A lysine sits where a strand gives way to a loop on the target, a thioesterase from Bdellovibrionales. Its long, partly greasy side chain ends in a positive charge, so it offers a binder both a surface to lean on and a charge to pair with.

The target's sequence is: MTEIFKNRIQIKFHQADPAGIMYFAQIFTLAHDSFELFIQKAGFTWTEWFQENKYLIPIRHAESDFQRPFLAGQFYEIEVTVAHFSTSSFQMQYTFKKNDVIHAVVKMIHTCLDKSSFQKINLPEDIKTRLSPFLKET

The starting design, an 80-residue minibinder, is: MKLVDHYETPEYVDAFYILRAKSGRDYNVDINYDKKKKHLAASIHPADGNSVEPLAKFEVNGEQSSAFDEALRTFEKVIN

Co-folded model of the target and the binder:
């Protein structure tokens, strides 16, 4: 059974335009804030992932599909899942909802590289093992 | 009760209310209404927290004004 990590966020004043609607690019910051909580749920510390990691793990691709606007001051739920593993990468999915109605879907692809050569490496087993409980079933 | 904000299109309404209990405590009510399906889904959370799980959920099929009234009346009973 797939575990789903959930987070509830509030759209802040500085994230919105003068009409009170979230500026589109802010969704990537909200998704990444949830990612940082997620990796801790998955068994990594923040320091392990971002400062002491044995590998480089850049985000190579990010996309968002917007279905409904986000209003400043209002709350939304973010469901965080692992969508896919590949040879050197894993894809994260962030589904933004209110009352099970999707407002947006964000996808980010993280690619594992060797620190010195910057070449792709096979997805490390510690990452694959700890993220696998959150793999979304097809 | 007070409508805080809403976003409405020909297809749906997203609405946000504050409901004040007899105790004086405030609650956030989130309502989604689908105009084509005539379906309302709503949830209520304490205003002073960030809990993922709502205090209660409510769903009903019906016309917009009656569905909204029913949701708000239901949540008023939940908090009082």
């Amino acid at each position: 059974m797939t575990e789903i990590f959930k987070n509830r966020i509030q759209i802040k004043f500085h994230q919105a335009d003068p009409a009170g609607i979230m500026y589109f690019a802010q969704i990537f910051t909200l998704a990444h804030d949830s990612f940082e909580l997620f990796i801790q749920k998955a068994g990594f510390t923040w320091t392990e992932w971002f400062q002491e990691n044995k590998y480089l793990i850049p985000i190579r691709h990010a996309e968002s599909d917007f279905q409904r606007p986000f209003l400043a001051g209002q709350f939304y739920e973010i469901e965080v899942t692992v969508a896919h593993f590949s040879t050197s990468s894993f894809q994260m999915q962030y589904t933004f909802k209110k009352n099970d109605v999707i407002h947006a879907v964000v996808k980010m692809i993280h690619t594992c590289l060797d620190k010195s050569s910057f070449q792709k490496i096979n997805l490390p087993e510690d990452i694959k093992t700890r993220l696998s409980p959150f793999l979304k079933e097809t | 009760m007070k409508l805080v904000d809403h976003y409405e299109t020909p297809e749906y309404v997203d609405a946000f209310y504050i409901l004040r209990a007899k105790s004086g405590r405030d609650y956030n009510v989130d309502i989604n209404y689908d105009k084509k399906k005539k379906h309302l889904a709503a949830s209520i959370h304490p205003a002073d927290g960030n809990s993922v799980e709502p205090l209660a959920k409510f769903e009903v099929n019906g016309e917009q004004s009656s569905a909204f009234d029913e949701a708000l009346r239901t949540f008023e009973k939940v908090i009082n």

That lysine is the target's K98, and the binder meets it and the surrounding surface with four strands and a loop. All structures and binding effects here are computed, not measured. Each variant alters the binder and is compared with the best design so far, and its changes are dropped unless stated otherwise.

After A42Q, does predicted binding go down?

Result: Yes, it does. Alanine and glutamine alike only graze target N99 from the fourth strand. Elsewhere, binder K57 gains a salt bridge to target D100, but binder D14 loses its own to target R68, and binder F16 leaves target L71 and K98 for F75. The larger side chain may shift how the binder sits.

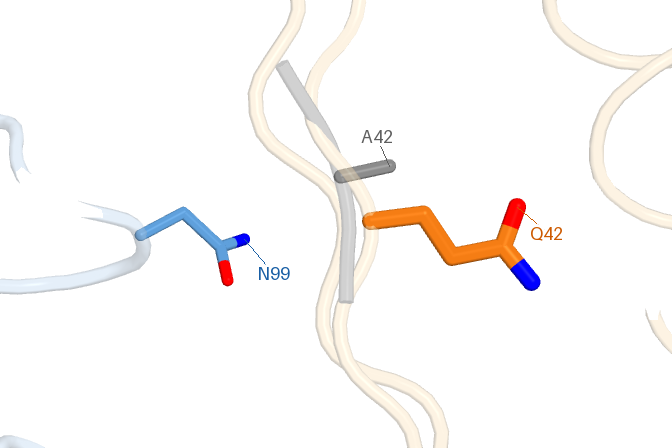
A42Q near target N99, with the old side chain gray, the new one orange and target residues blue. Each close-up shows one of several predicted models, with close polar atoms joined by dashes; the text follows the consensus of the predictions, so the two can differ.

Is Y7L/I31F predicted to bind less or more avidly than the best design so far?

Result: Less avidly, with no dependable pose. Binder Y7, on the first strand, lies against target P69 and L71, while binder I31, on the third, hydrogen-bonds to target K98 through the backbone. Leucine may cover less surface than the ring, but this variant cannot separate the changes.

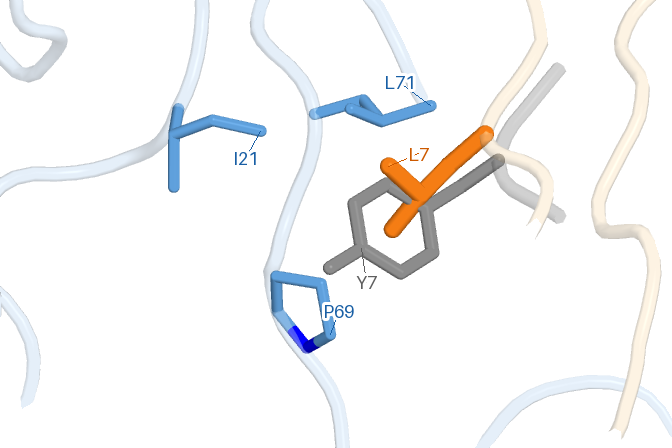
Y7L with target I21, P69 and L71.

What is the effect of N32W on predicted binding?

Result: Strongly negative. On the third strand, binder N32 hydrogen-bonds to target N99 and touches V101. Tryptophan yields no reliable pose, perhaps because its bulky ring cannot fit where a small amide does.

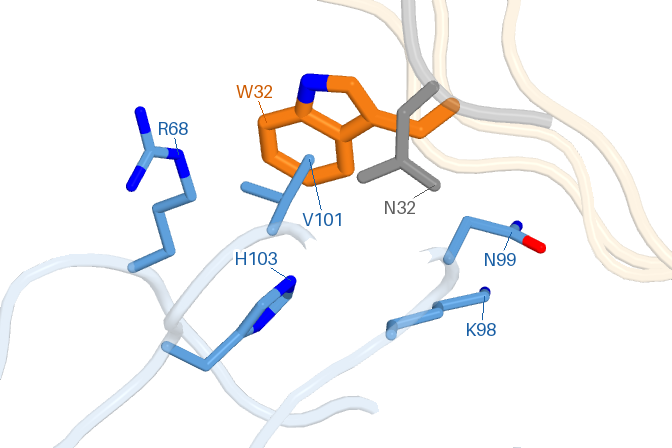
N32W with target R68, K98, N99, V101 and H103.

Does H45D lower predicted binding?

Result: Yes, sharply. Binder H45, on the fourth strand, rests against target R8. Aspartate might seem a natural partner for arginine, yet the binder can no longer be placed with confidence. The ring's contact may matter more than an opposite charge.

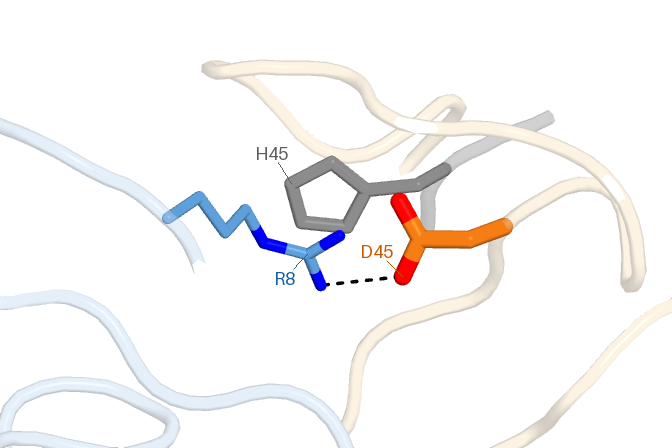
H45D beside target R8.

Should we expect Y12F to bind less or more avidly?

Result: Less avidly, by prediction, and the pose is uncertain. Binder Y12, on the second strand, leans on target R68. Phenylalanine keeps the ring and lacks only the hydroxyl, which makes no evident hydrogen bond to the target, so the contacts leave this loss unexplained.

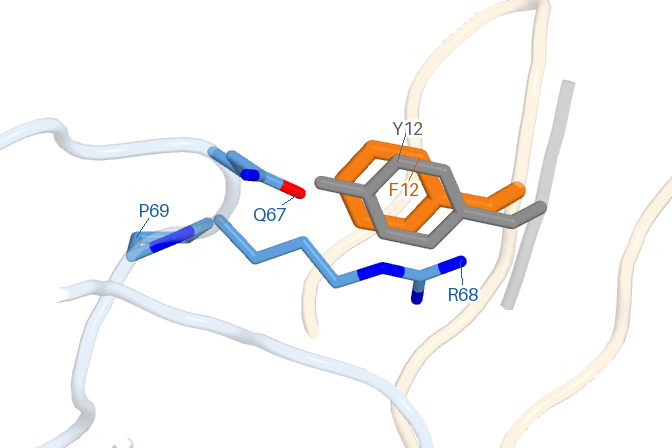
Y12F with target Q67, R68 and P69.

How does V52E affect modelled binding?

Result: Very negatively, leaving no settled pose. Binder V52 reaches from a loop to target K6 and N7. Glutamate could pair with the lysine, but it gives up a compact nonpolar contact and may be repelled by target E77 nearby.

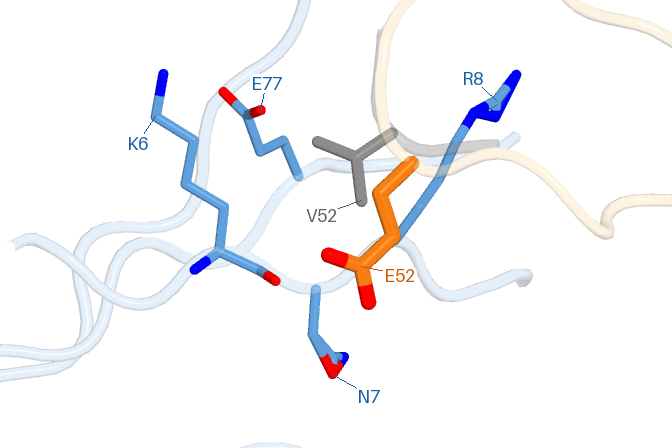
V52E with target K6, N7, R8 and E77.

With Y12D/D30K, does predicted binding fall?

Result: Yes, a long way, and no trustworthy pose emerges. Y12D removes the ring from target R68. Binder D30, on the third strand, touches target K98 and makes a backbone hydrogen bond to N99, so D30K brings like charges together. Either change could be responsible.

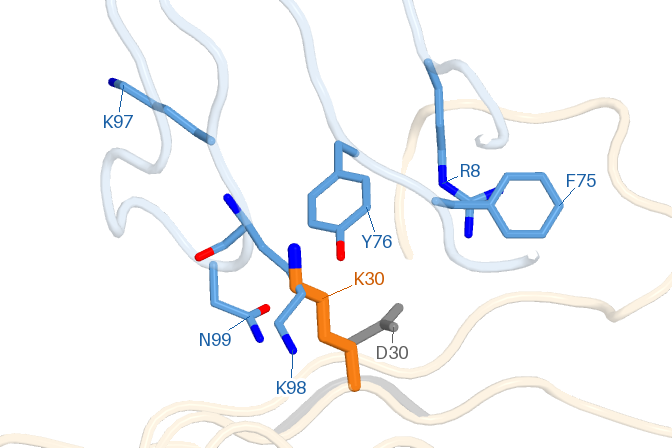
D30K, laid onto the earlier design's pose, with target residues including K97, K98 and N99.

Does S43A/V52I bind less or more avidly in the prediction?

Result: Less avidly, without a clear pose. Binder S43, on the fourth strand, hydrogen-bonds to target N99 through both backbone and side chain, and alanine lacks the hydroxyl. Isoleucine also adds bulk beside target K6 and N7, so the cause stays open.

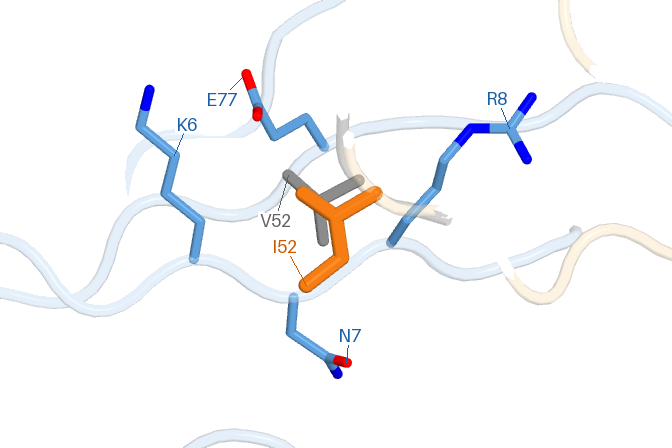
V52I with target K6, N7, R8 and E77.

What does Y7L/D14N/F16T do to predicted binding?

Result: It harms it greatly, and the placement is unreliable. Besides losing the Y7 ring, the binder gives up two features of its second strand: the charge that pairs D14 with target R68, and the F16 ring against target L71, Q74 and K98. Their separate costs are unknown.

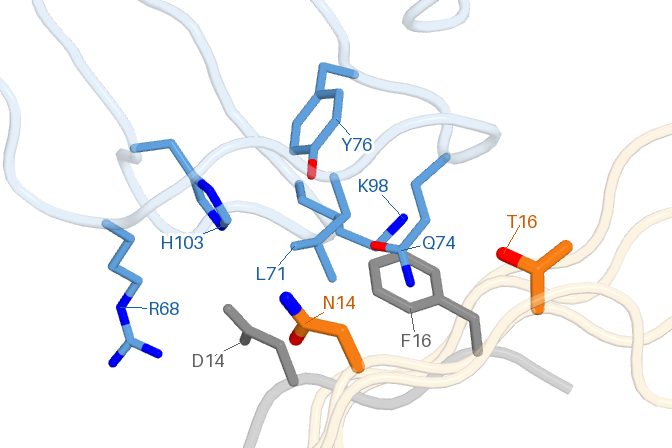
F16T and D14N with target residues including R68, L71, Q74 and K98.

Does I31F alone bring predicted binding down?

Result: No, it stays about level. The backbone hydrogen bond to target K98 disappears, and phenylalanine only brushes target N99. Perhaps in compensation, binder D30 gains a salt bridge to target K98 and binder H45 a hydrogen bond to target R8. This points to Y7L as the likelier problem in Y7L/I31F.

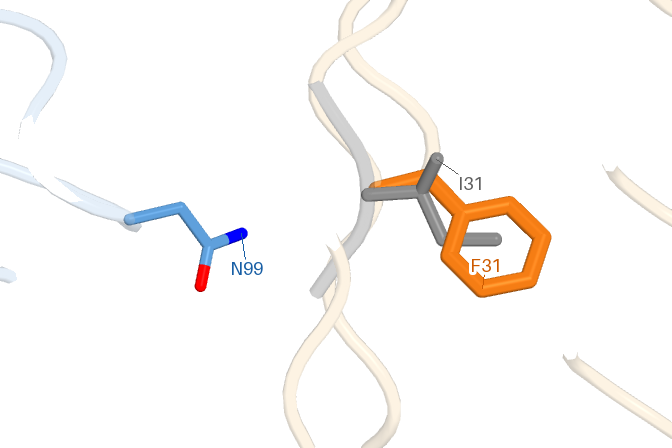
I31F near target N99.

Is F16Y expected to bind less or more avidly?

Result: More avidly in the prediction, and it becomes the best design so far. The ring keeps its place against target L71, Q74 and K98 and now hydrogen-bonds to target Y76. That bond, presumably from the new hydroxyl, seems to outweigh binder Y7 losing touch with target L71.

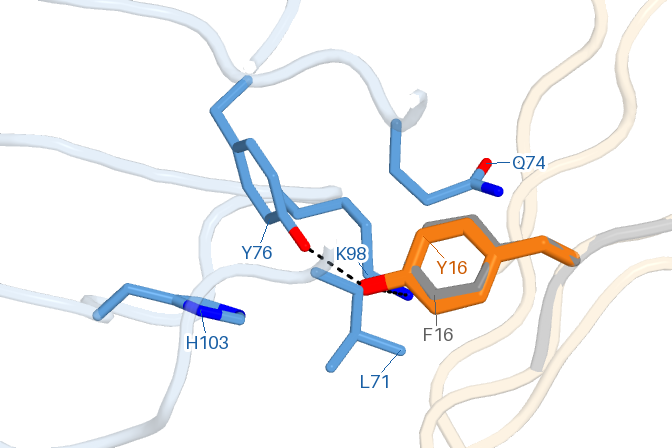
F16Y with target L71, Q74, Y76, K98 and H103.

What is the predicted effect of H45F on binding?

Result: Negative. Phenylalanine still lies against target R8, but binder V52 loses contact with target N7. A ring alone is evidently not enough, and histidine's smaller size or polar nitrogens may suit this spot.

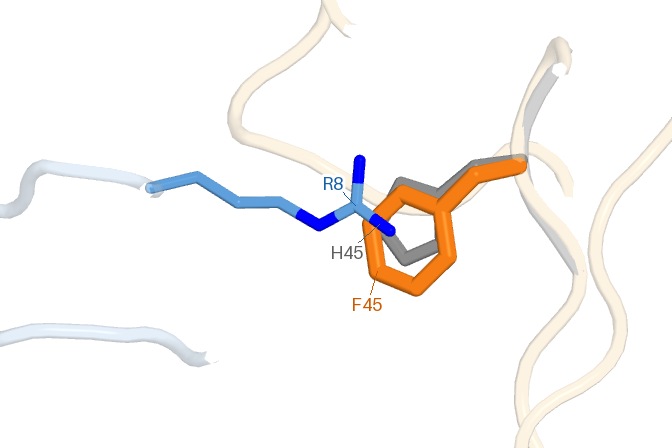
H45F beside target R8.

After Y16R/N50Y/V78L, is predicted binding weaker?

Result: Yes, much weaker. Arginine abandons tyrosine's contacts with target L71, Q74, Y76 and K98, turning to F75 and the backbone of G73. In the binder's loop, position 50 goes from skimming target R8 and F75 to touching Q10 and F75 and hydrogen-bonding to Q10 and K12. Helix position 78 has no lasting target contact either way. The new bonds apparently cannot repay the loss at 16, though no change is isolated.

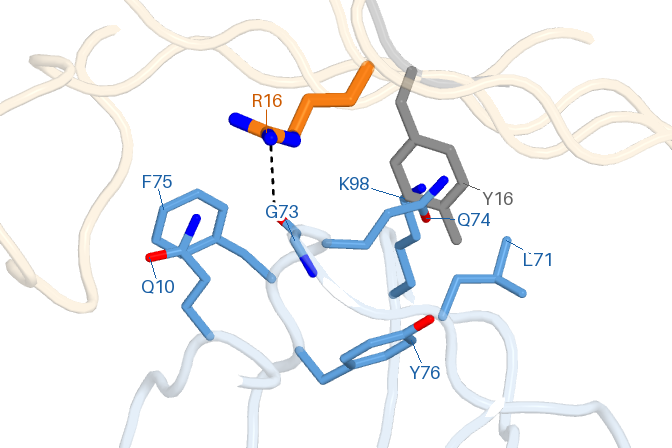
Y16R with target residues including L71, G73, Q74, F75, Y76 and K98.

Is Y12F/Y16F/I31L modelled as binding less or more avidly?

Result: Far less avidly, with no convincing pose. Y16F forfeits the hydrogen bond to target Y76, and Y12F, beside target R68, has already fared poorly alone. These losses may add up, while the part played by I31L near target K98 is unknown.

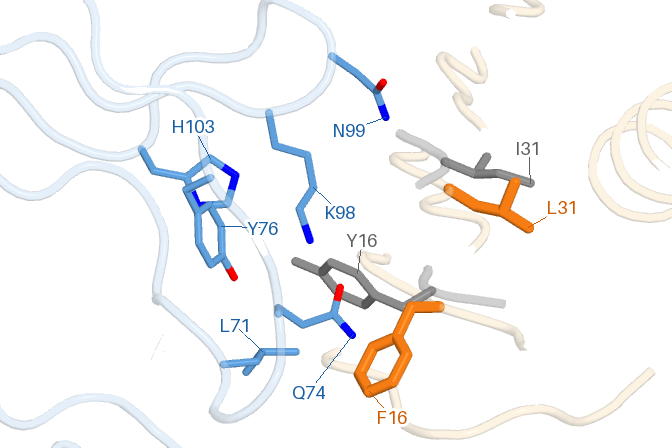
Y16F and I31L with target residues including Y76, K98 and N99.

What is the effect of A42T/H45Y on computed binding?

Result: Negative. Threonine hardly reaches target N99, tyrosine keeps the contact with target R8, and binder K57 again pairs with target D100. The contacts offer no explanation, although enlarging either position has already been unfavorable.

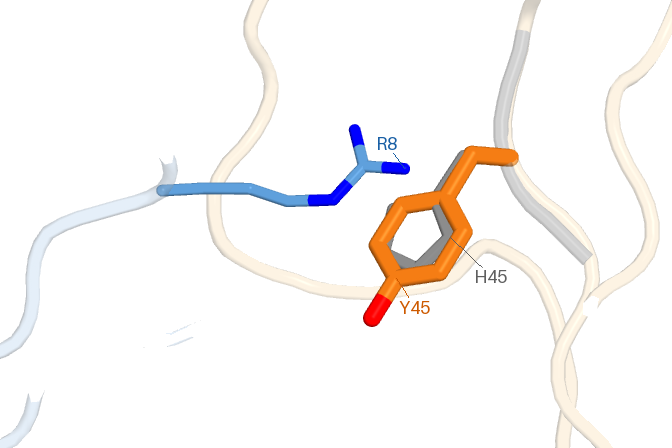
H45Y beside target R8.

Does D5G/Y7W/A15G reduce predicted binding?

Result: No, it rises, and all three changes carry forward. Tryptophan keeps tyrosine's contact with target P69 and extends to I21. On the same strand, glycine 5 only skims target L71, where aspartate rested. Position 15 remains marginal to target K98, while neighboring binder Y16 now also lies against target Y76. Broader nonpolar contact is a plausible reason, but the changes share the credit.

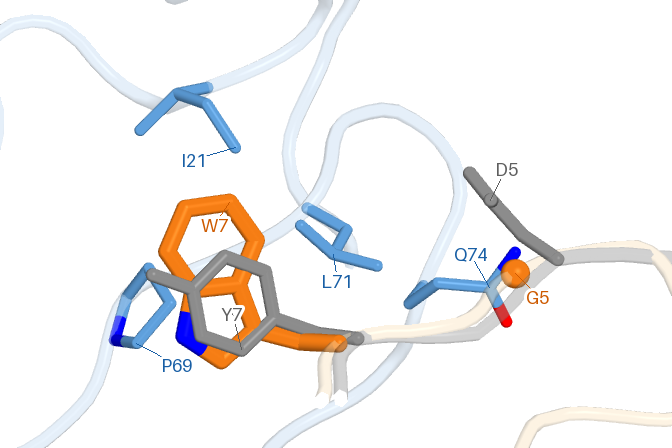
Y7W and D5G with target I21, P69, L71 and Q74.

Is W7A/D14Y predicted to bind less or more avidly?

Result: Much less avidly, and no pose is dependable. Alanine strips away the ring on target I21 and P69. Tyrosine cannot reproduce binder D14's salt bridge to target R68 and may crowd target K98, which the aspartate also touches. Both could contribute.

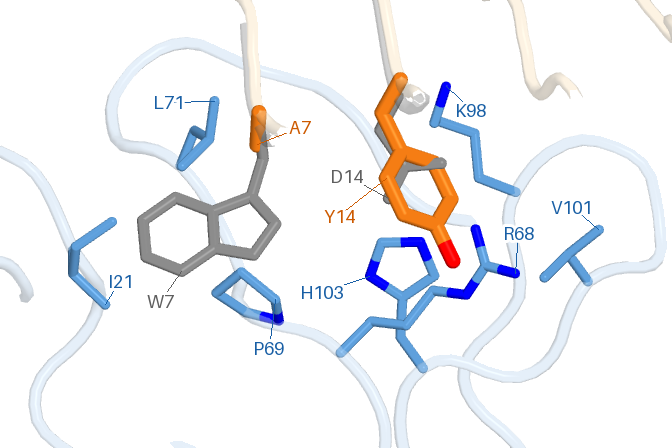
D14Y and W7A, laid onto the earlier design's pose, with target residues including I21, R68, P69 and K98.

How does V4T/S51E affect predicted binding?

Result: Positively, and both changes are kept. On the first strand, valine scarcely meets target Q74, whereas threonine, similar in shape but polar, hydrogen-bonds to it through both backbone and side chain. Loop position 51 only grazes target R8 before and after. The contacts point to V4T, though it is not tested alone.

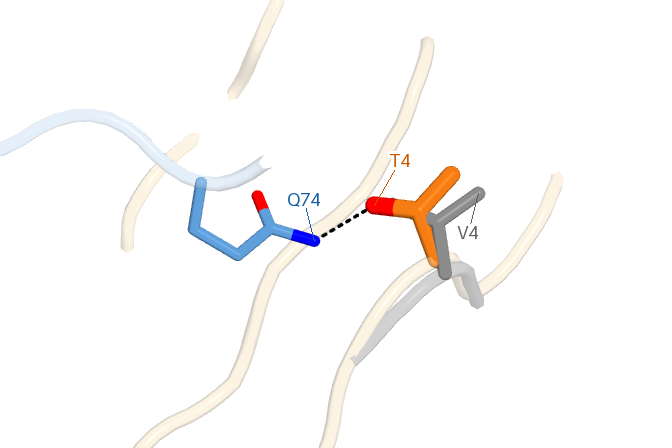
V4T beside target Q74.

The best design overall carries V4T/D5G/Y7W/A15G/F16Y/S51E. It is predicted to bind far better than the start, with a confidently modelled interface.

Its sequence is: MKLTGHWETPEYVDGYYILRAKSGRDYNVDINYDKKKKHLAASIHPADGNEVEPLAKFEVNGEQSSAFDEALRTFEKVIN

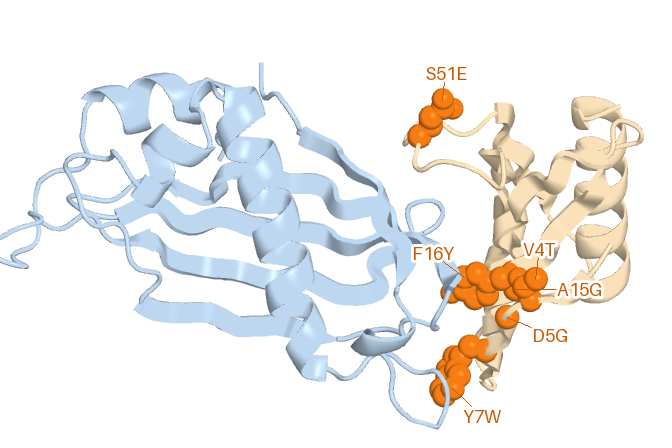
The final complex, with the target pale blue, the binder pale orange and side chains that differ from the start as orange spheres.

For this target, the predictions favor aromatic rings at three binder positions: tryptophan at 7 over target I21 and P69, tyrosine at 12 against target R68, and tyrosine at 16, which nestles among target L71, Q74 and K98 while hydrogen-bonding to Y76. Small polar side chains complete the interface. Binder T4 bonds to target Q74, binder D14 pairs with target R68 and K98, and binder D30, N32 and S43 hold the target's K98 and N99. Support for positions 4, 7, 14, 30 and 43 comes only from contacts and combined changes.

The predictions also favor keeping histidine at binder position 45 against target R8 and valine at 52 against target K6 and N7, while position 31 tolerates phenylalanine. They argue against bulk at 32 and 42, against shrinking the ring at 7 or removing the one at 16, and against placing an acid at 45 or 52 merely because a positive target residue lies nearby.